# Reading a minibinder interface on a DUF4279 protein

The target was a DUF4279 domain-containing protein from Vallitalea, possibly a single domain of a longer chain, and the binder was a 93-residue miniprotein.

Target sequence: MSTTVNAEFIIDGADFKPNIITNKLNIQPTEQYEKGDKVHNRNITRNSTCWTYSLGEEESIDINEQISKLIYILNDRNSILKWLNNKYNIDYLILVTIKVEDDIRPVMSIKAPVIKFLYDVGAELDIDMYDYS

Starting binder: RKINSEEFALALLELFAKIAEEYGDPDVPVDTLTIDFSSDDDDEFDVSKLARRFRIRFEKFLELNFPDDDELAYELEAEFEEELDEVVEEFER

Co-folded model of the target and the binder:
Amino acid sequence: MSTTVNAEFIIDGADFKPNIITNKLNIQPTEQYEKGDKVHNRNITRNSTCWTYSLGEEESIDINEQISKLIYILNDRNSILKWLNNKYNIDYLILVTIKVEDDIRPVMSIKAPVIKFLYDVGAELDIDMYDYS
Amino acid sequence: RKINSEEFALALLELFAKIAEEYGDPDVPVDTLTIDFSSDDDDEFDVSKLARRFRIRFEKFLELNFPDDDELAYELEAEFEEELDEVVEEFER
């Protein structure tokens, strides 16, 4: 098993229509749900709405590689993301999930283009690391 | 109603750890780093947003640790939501 990194761009809010995001960004999400949807088709329902584009798990030794792929996909969308945030009261998150194998931890440097993107659109960056070593 | 963001975040992390320990599983603690550029406003703490973000993280935790056990995942989700509601109510009141 090798250390993997999954970087995801997540748009979340109390209640909005994910199709608005898809249409405005011209990016198909990898996952979405709306407030009120059943969780696993059971009695628990979603308390909020979420639109996610996930790269999927990739073997990596540097999280900046995955984050940079996400930002490249979102290229030229900073203005529309700012507009969406203001219009729909939604929030932006880049979530990095790391599965550490064999004590091999990736480099976790955050480069200037990433910082610029986060600042420009008002996004958070969360890094969750699970150590399976 | 004044809510200390550090106290709320800590309560959510303790809830997460409690559920993980109760099931004698995972051998992997979550290390979390957050960098926030979402607002230029004063330090407005949004309980609903933070709770929403922890739900997202908890869903990832379930997918990573119990990918093939839908009944356990449902039970853990139900327990998480019940306890999360209690934590949110405590900090809102």

The starting design laid its first strand alongside the target's, with binder D31, L33 and I35 making backbone hydrogen bonds to target M129, I127 and L125. Just beyond that strand, binder F37 rested against a target helix. The binder's second helix presented lysines and arginines to acidic target residues, including D12, E124 and D126, while its third helix met the target loop running from V39 to N47.

All structures and effects on binding described here came from prediction, not from laboratory experiments. Each step was compared with the baseline, the best design up to that point.

## Step 1: L64Y

Binder L64, in the second helix, lay against target K99 and Y130. With tyrosine in its place, computed binding went down. Y64 kept both neighbors, reached target T97 and hydrogen-bonded to target E57, but binder R52 lost its packing against target D12. The larger ring may have nudged the helix out of its preferred position. The substitution was dropped.

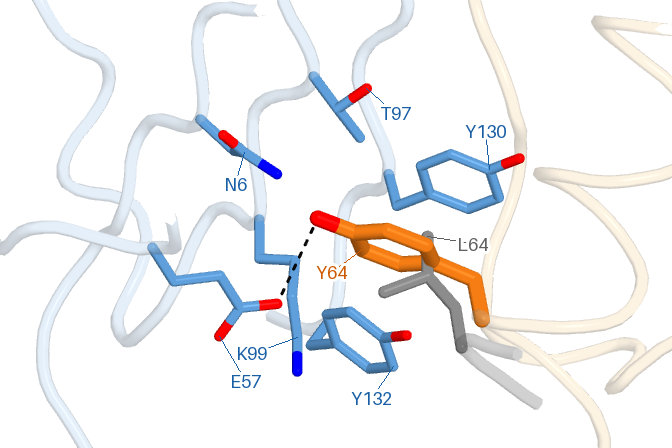
L64Y near target E57, T97, K99 and Y130, with the old side chain in gray, the new one in orange and target residues in blue. These views use one predicted model apiece and draw its polar contacts as dashes; a bond that most other predictions lack is treated as absent in the text.

## Step 2: S38T and Y74W

Binder S38, in a loop, grazed target G122 and A123, while Y74 in the third helix leaned on target R42 and I44. The pair of substitutions was predicted to be tolerated, with no clear gain. T38 sat more snugly against its neighbors, whereas W74 only brushed R42 and I44, and binder E71 lost its salt bridge to R42. Gains and losses may have canceled, and the baseline stood.

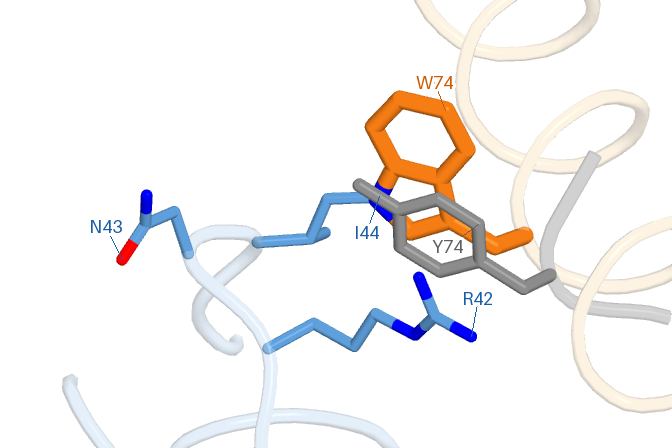
Y74W beside target R42, N43 and I44.

## Step 3: L64K and N65R

Both substitutions put positive charge on the second helix, where binder L64 contacted target K99 and Y130 and binder N65 skimmed target Y130 and Y132. Together they were expected to reduce affinity. The variant could not be placed on the target with confidence, so its contacts offered no explanation. Repulsion from K99 was plausible, but neither change could be singled out, and neither was kept.

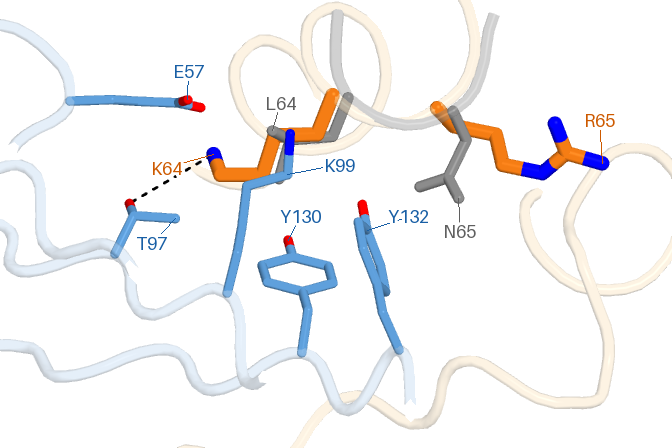
L64K and N65R near target K99, Y130 and Y132.

## Step 4: T32L

Binder T32, in the pairing strand, made only glancing contact with target I127 and D128. Leucine here was predicted to be advantageous. L32 settled against D128, and its longer side chain probably covered more of the neighboring strand. The benefit came even though some contacts elsewhere faded, including that of binder F37 with target Y119. T32L entered the baseline.

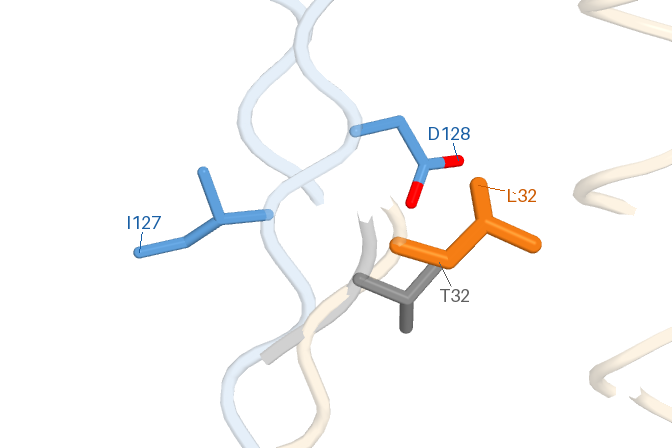
T32L next to target I127 and D128.

## Step 5: E77Y

In the third helix, binder E77 now only brushed target V39 and R46. Computed binding went up when it became tyrosine. Y77 rested on target V39 and I44, and nearby binder D70 gained a hydrogen bond to target H40. A broad aromatic ring likely suited these nonpolar loop residues better than a carboxylate did. E77Y was carried forward alongside T32L.

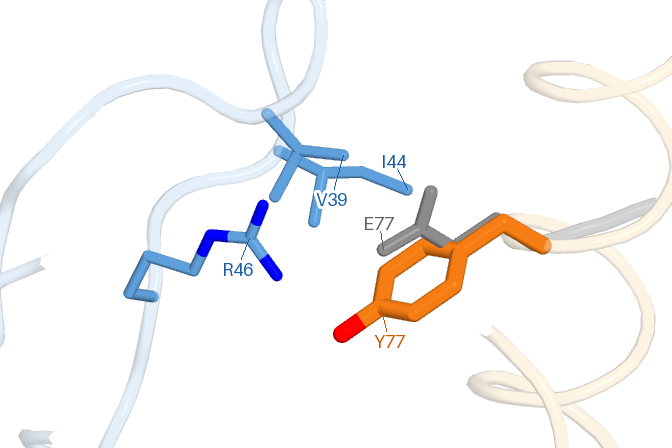
E77Y facing target V39, I44 and R46.

## Step 6: R55K and L64I

This step made two conservative substitutions in the second helix. Binder R55 had been in faint contact with target N47, and L64 still lay against target K99 and Y130. The combination was expected to enhance affinity.

K55 formed a hydrogen bond to N47, I64 kept the leucine's partners, and binder K60 regained contact with target L95. The new bond, a better fit of the branched isoleucine, or both could have been responsible. Both substitutions joined the baseline.

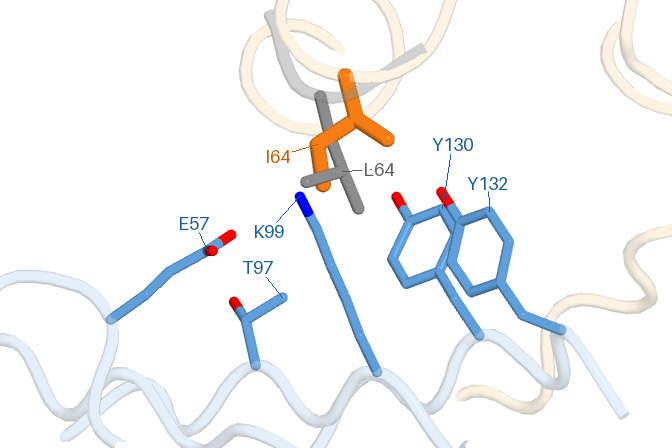
L64I near target T97, K99 and Y130.

## Step 7: D36Q and E81Y

Binder D36, just past the strand, sat close to the like charge of target E124, and E81 in the third helix lightly met target I44 and N47. Replacing both acids was predicted to be harmful. Q36 lay against E124, while Y81 contacted I44 and hydrogen-bonded to N47 and the backbone of target T45. These attractive-looking contacts did not explain the decline, although binder D70 did lose its packing against target H40. Both substitutions were discarded.

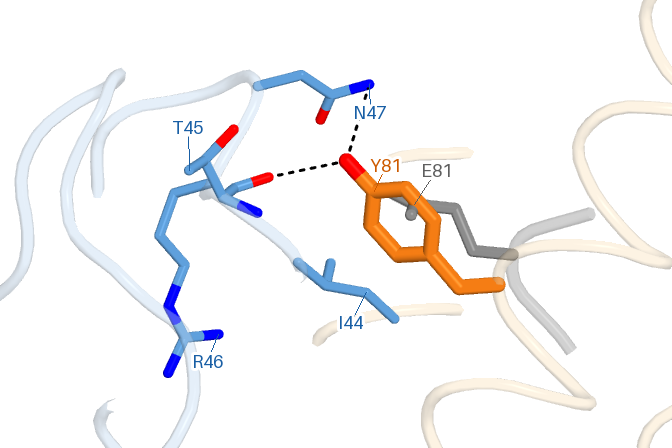
E81Y beside target I44, T45, R46 and N47.

## Step 8: I64K

Lysine came to position 64 on its own this time, replacing the binder isoleucine that touched target K99 and Y130. Computed binding fell. K64 reached the same residues, but it brought a positive charge near K99 and gave up a branched hydrophobic side chain, either of which could have been costly. The baseline kept I64.

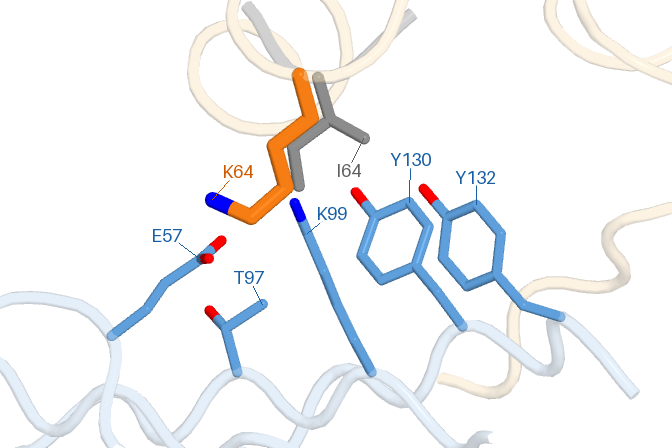
I64K close to target K99 and Y130.

## Step 9: I35Y

Binder I35 met target L125 through both backbone hydrogen bonding and side-chain packing. A tyrosine there was predicted to be damaging. Y35 preserved the backbone pairing but lost the packing, suggesting that the ring could not nestle against L125 as isoleucine had. It was not adopted.

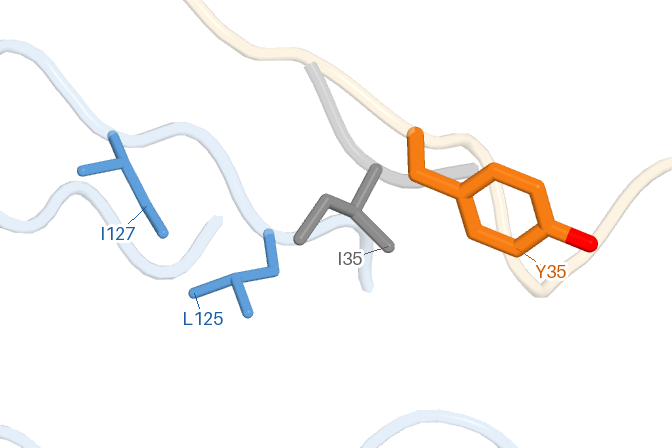
I35Y alongside target L125 and I127.

## Step 10: L33Q

Two residues earlier in the strand, binder L33 paired with the backbone of target I127 and also leaned on that residue. The switch to glutamine was predicted to be harmless, though no improvement. Q33 held the backbone bond and lost the packing, while binder F37 picked up target I110. The backbone seemed to matter more than the side chain here. L33 stayed in the baseline.

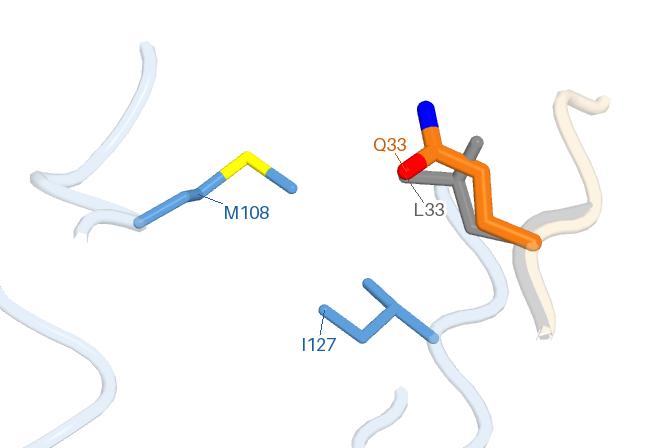
L33Q near target M108 and I127.

## Step 11: D36S

Binder D36, with its acid close to target E124, was now changed alone, to serine. The substitution was expected to reduce affinity. S36 hydrogen-bonded to target D126, but the strand's contacts shifted: binder L33 gained a backbone bond to target M129, and binder P29 lost its bond to target D131. Binder V28 and V30 also left target Y130. A slip in strand alignment may have outweighed any relief from repulsion, and D36 was retained.

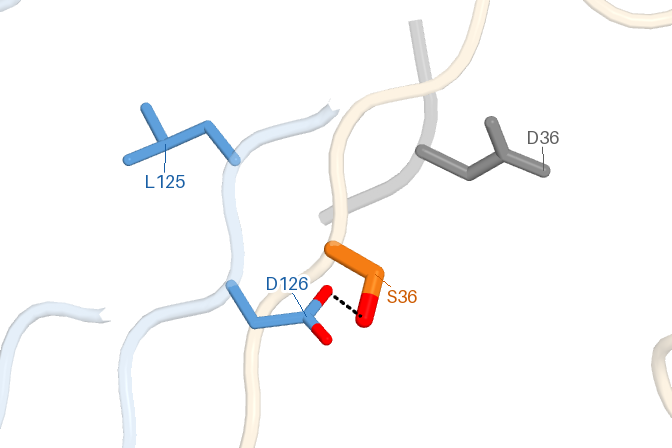
D36S near target L125 and D126, with the old binder laid onto the new pose.

## Step 12: D40F

Binder D40 sat in a loop and had no lasting contact with the target. With phenylalanine there, computed binding dropped. F40 found no partner either, yet binder V28 and V30 came away from target Y130, and the backbone bond between binder P29 and target D131 disappeared. The effect was presumably indirect, perhaps through the loop's shape. The baseline was unchanged.

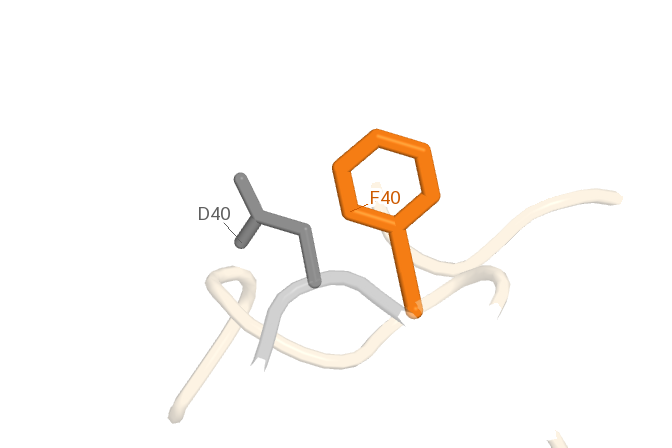
D40F, with the old binder laid onto the new pose and no target residue close enough to be drawn.

## Step 13: R57D

From the second helix, binder R57 formed salt bridges with target D126 and D128 and lay against target L95. Reversing its charge was predicted to be severely damaging. D57 faced both aspartates with a like charge and no longer reached L95, and contacts at binder V28 and P29 were lost too. Turning attraction into repulsion was the likely cause. The arginine remained.

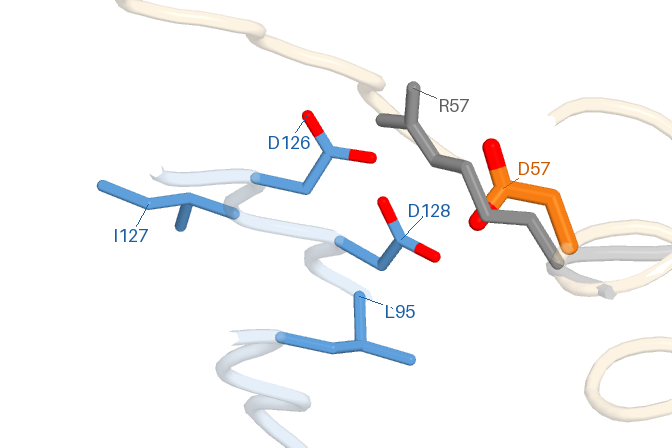
R57D facing target L95, D126 and D128.

## Step 14: S5R

Binder S5, in the first helix, did not consistently reach the target. Arginine left computed binding about where it was. R5 just grazed target E124, probably too loosely to matter, and was not carried forward.

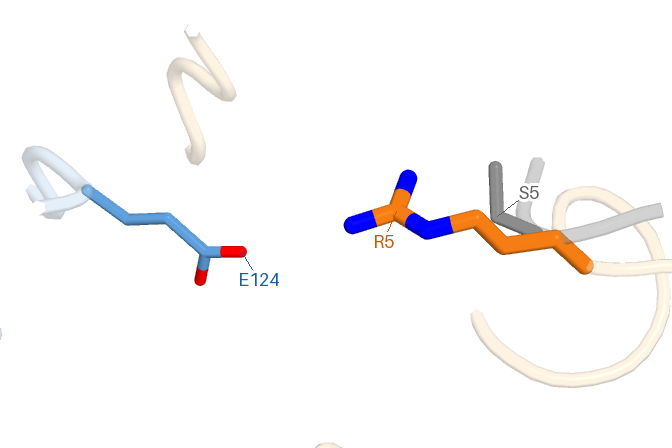
S5R near target E124.

## Step 15: I56M

Binder I56, midway along the second helix, nestled against target I10, D12 and C50. Methionine in this spot was expected to reduce affinity. M56 kept I10 and D12 but lost C50, and polar links were lost as well, including binder K55 to target N47 and binder K60 to target E31. The flexible, unbranched chain may have seated the helix less precisely. It was set aside.

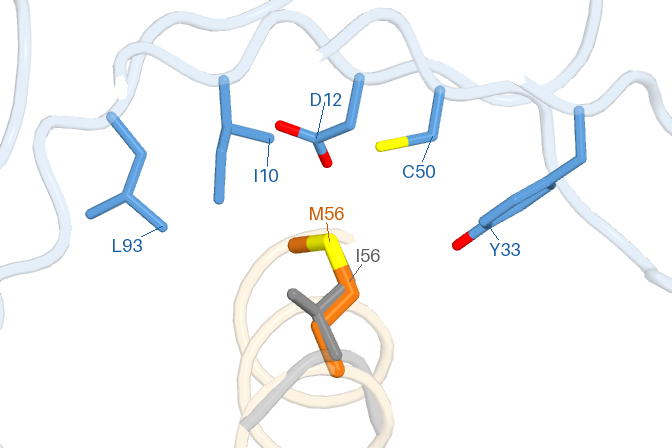
I56M among target I10, D12, Y33, C50 and L93.

## Step 16: I56V

The same binder isoleucine, in contact with target I10, D12 and C50, was next shortened to valine. This was predicted to be harmful. V56 only skimmed target I10, Y33 and C50, and binder R53 lost its packing against D12. Taken with methionine, the result suggested that the site needed both the reach and the branching of isoleucine, which stayed.

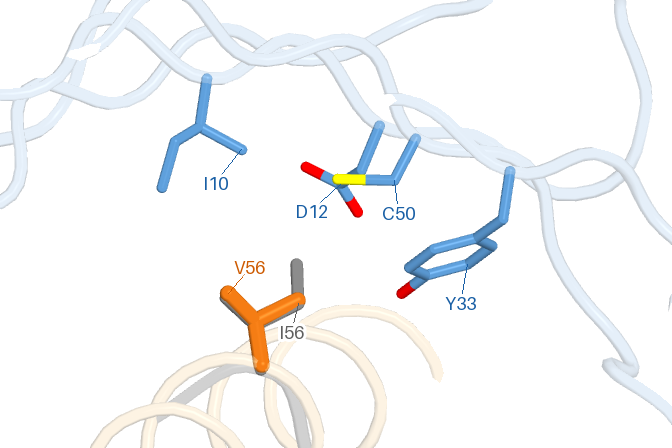
I56V near target I10, D12, Y33 and C50.

## Step 17: S5R and S39P

Arginine at binder position 5 returned, joined by a proline at loop position 39. Neither original serine had a regular partner on the target. The pair was predicted to be tolerated, without clear benefit. R5 now formed a salt bridge with target E124, while P39 stayed clear of the target. The bridge may have added little because binder K49 and R53 already engaged that acid. Neither substitution was kept.

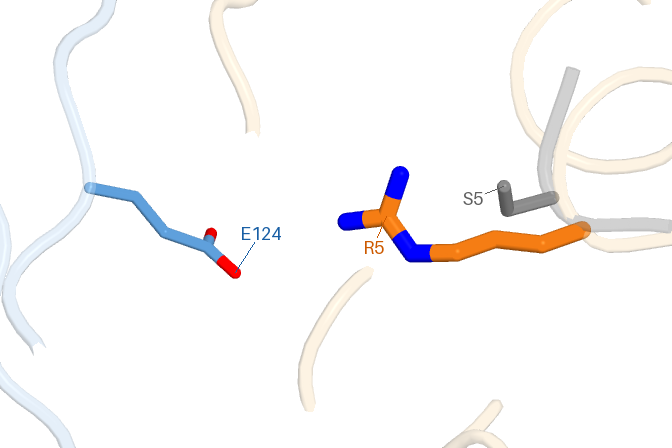
S5R beside target E124.

## Step 18: Y77V

Binder Y77, which rested on target V39 in the baseline, was replaced by valine. Computed binding went down sharply. V77 still touched V39, but binder A78 came into contact with target V39, R42 and I44, while binder V28 and P29 lost contacts with target Y130 to Y132. Without the large ring, the third helix may have shifted against the loop and disturbed the wider fit. Y77 was retained.

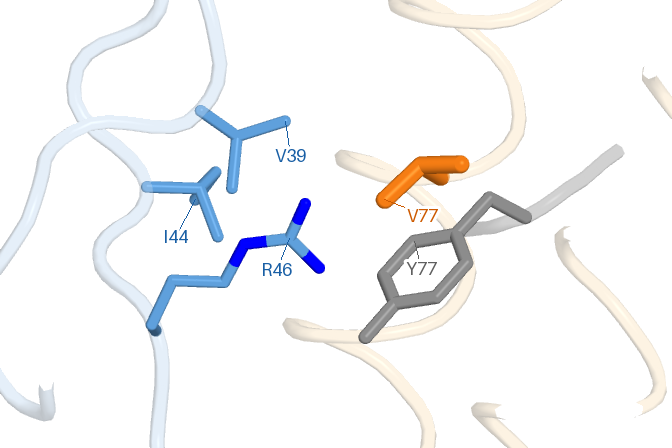
Y77V near target V39, I44 and R46.

## Step 19: V30Y

Binder V30, at the start of the pairing strand, lay against target Y130. Enlarging it to tyrosine was expected to reduce affinity. Y30 touched the same residue and gained no other, so the contacts did not account for the loss. Valine stayed.

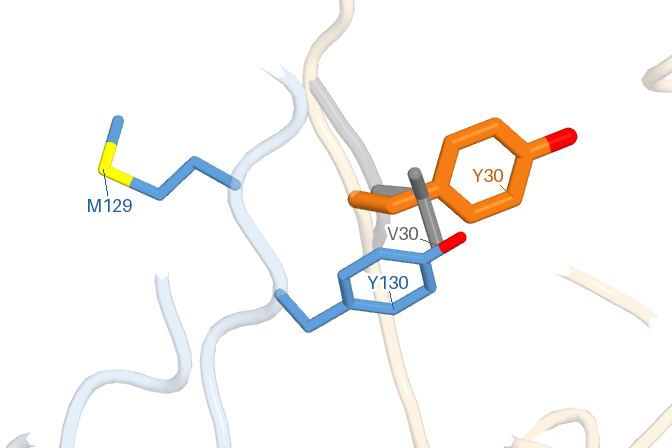
V30Y next to target M129 and Y130.

## The resulting design

The best design was the baseline established in step 6, carrying T32L, R55K, L64I and E77Y. Its predicted binding was far better than that of the start, and its interface was modelled with confidence.

Final binder: RKINSEEFALALLELFAKIAEEYGDPDVPVDLLTIDFSSDDDDEFDVSKLARRFKIRFEKFLEINFPDDDELAYELYAEFEEELDEVVEEFER

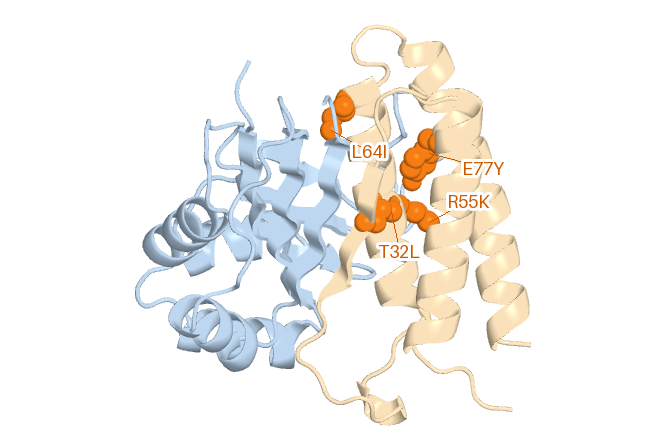
The final complex, with the target in pale blue, the binder in pale orange and side chains that differ from the start as orange spheres.

## What this target wants

The predictions favored a binder strand paired in register with target L125 to D131. Along it, they preferred valine to tyrosine at binder position 30, leucine to threonine at 32 and isoleucine to tyrosine at 35, while position 33 accepted glutamine.

On the second helix, they favored positive charge toward the target's acids, most clearly binder R57 against target D126 and D128. Binder K49, R52, R53 and K60 also made salt bridges but were never varied. Isoleucine suited binder position 56, against target I10 and C50. Position 64 did best with an aliphatic side chain beside target K99 and Y130, with isoleucine arriving together with K55. On the third helix, tyrosine at binder position 77, over target V39, was preferred to glutamate or valine.

The predictions argued against an acid at binder position 57, lysine or tyrosine at 64, and methionine or valine at 56. They also disfavored the loop substitutions D36S and D40F, both of which came with disturbed strand contacts, even though one removed an apparent charge clash and the other lay outside the interface.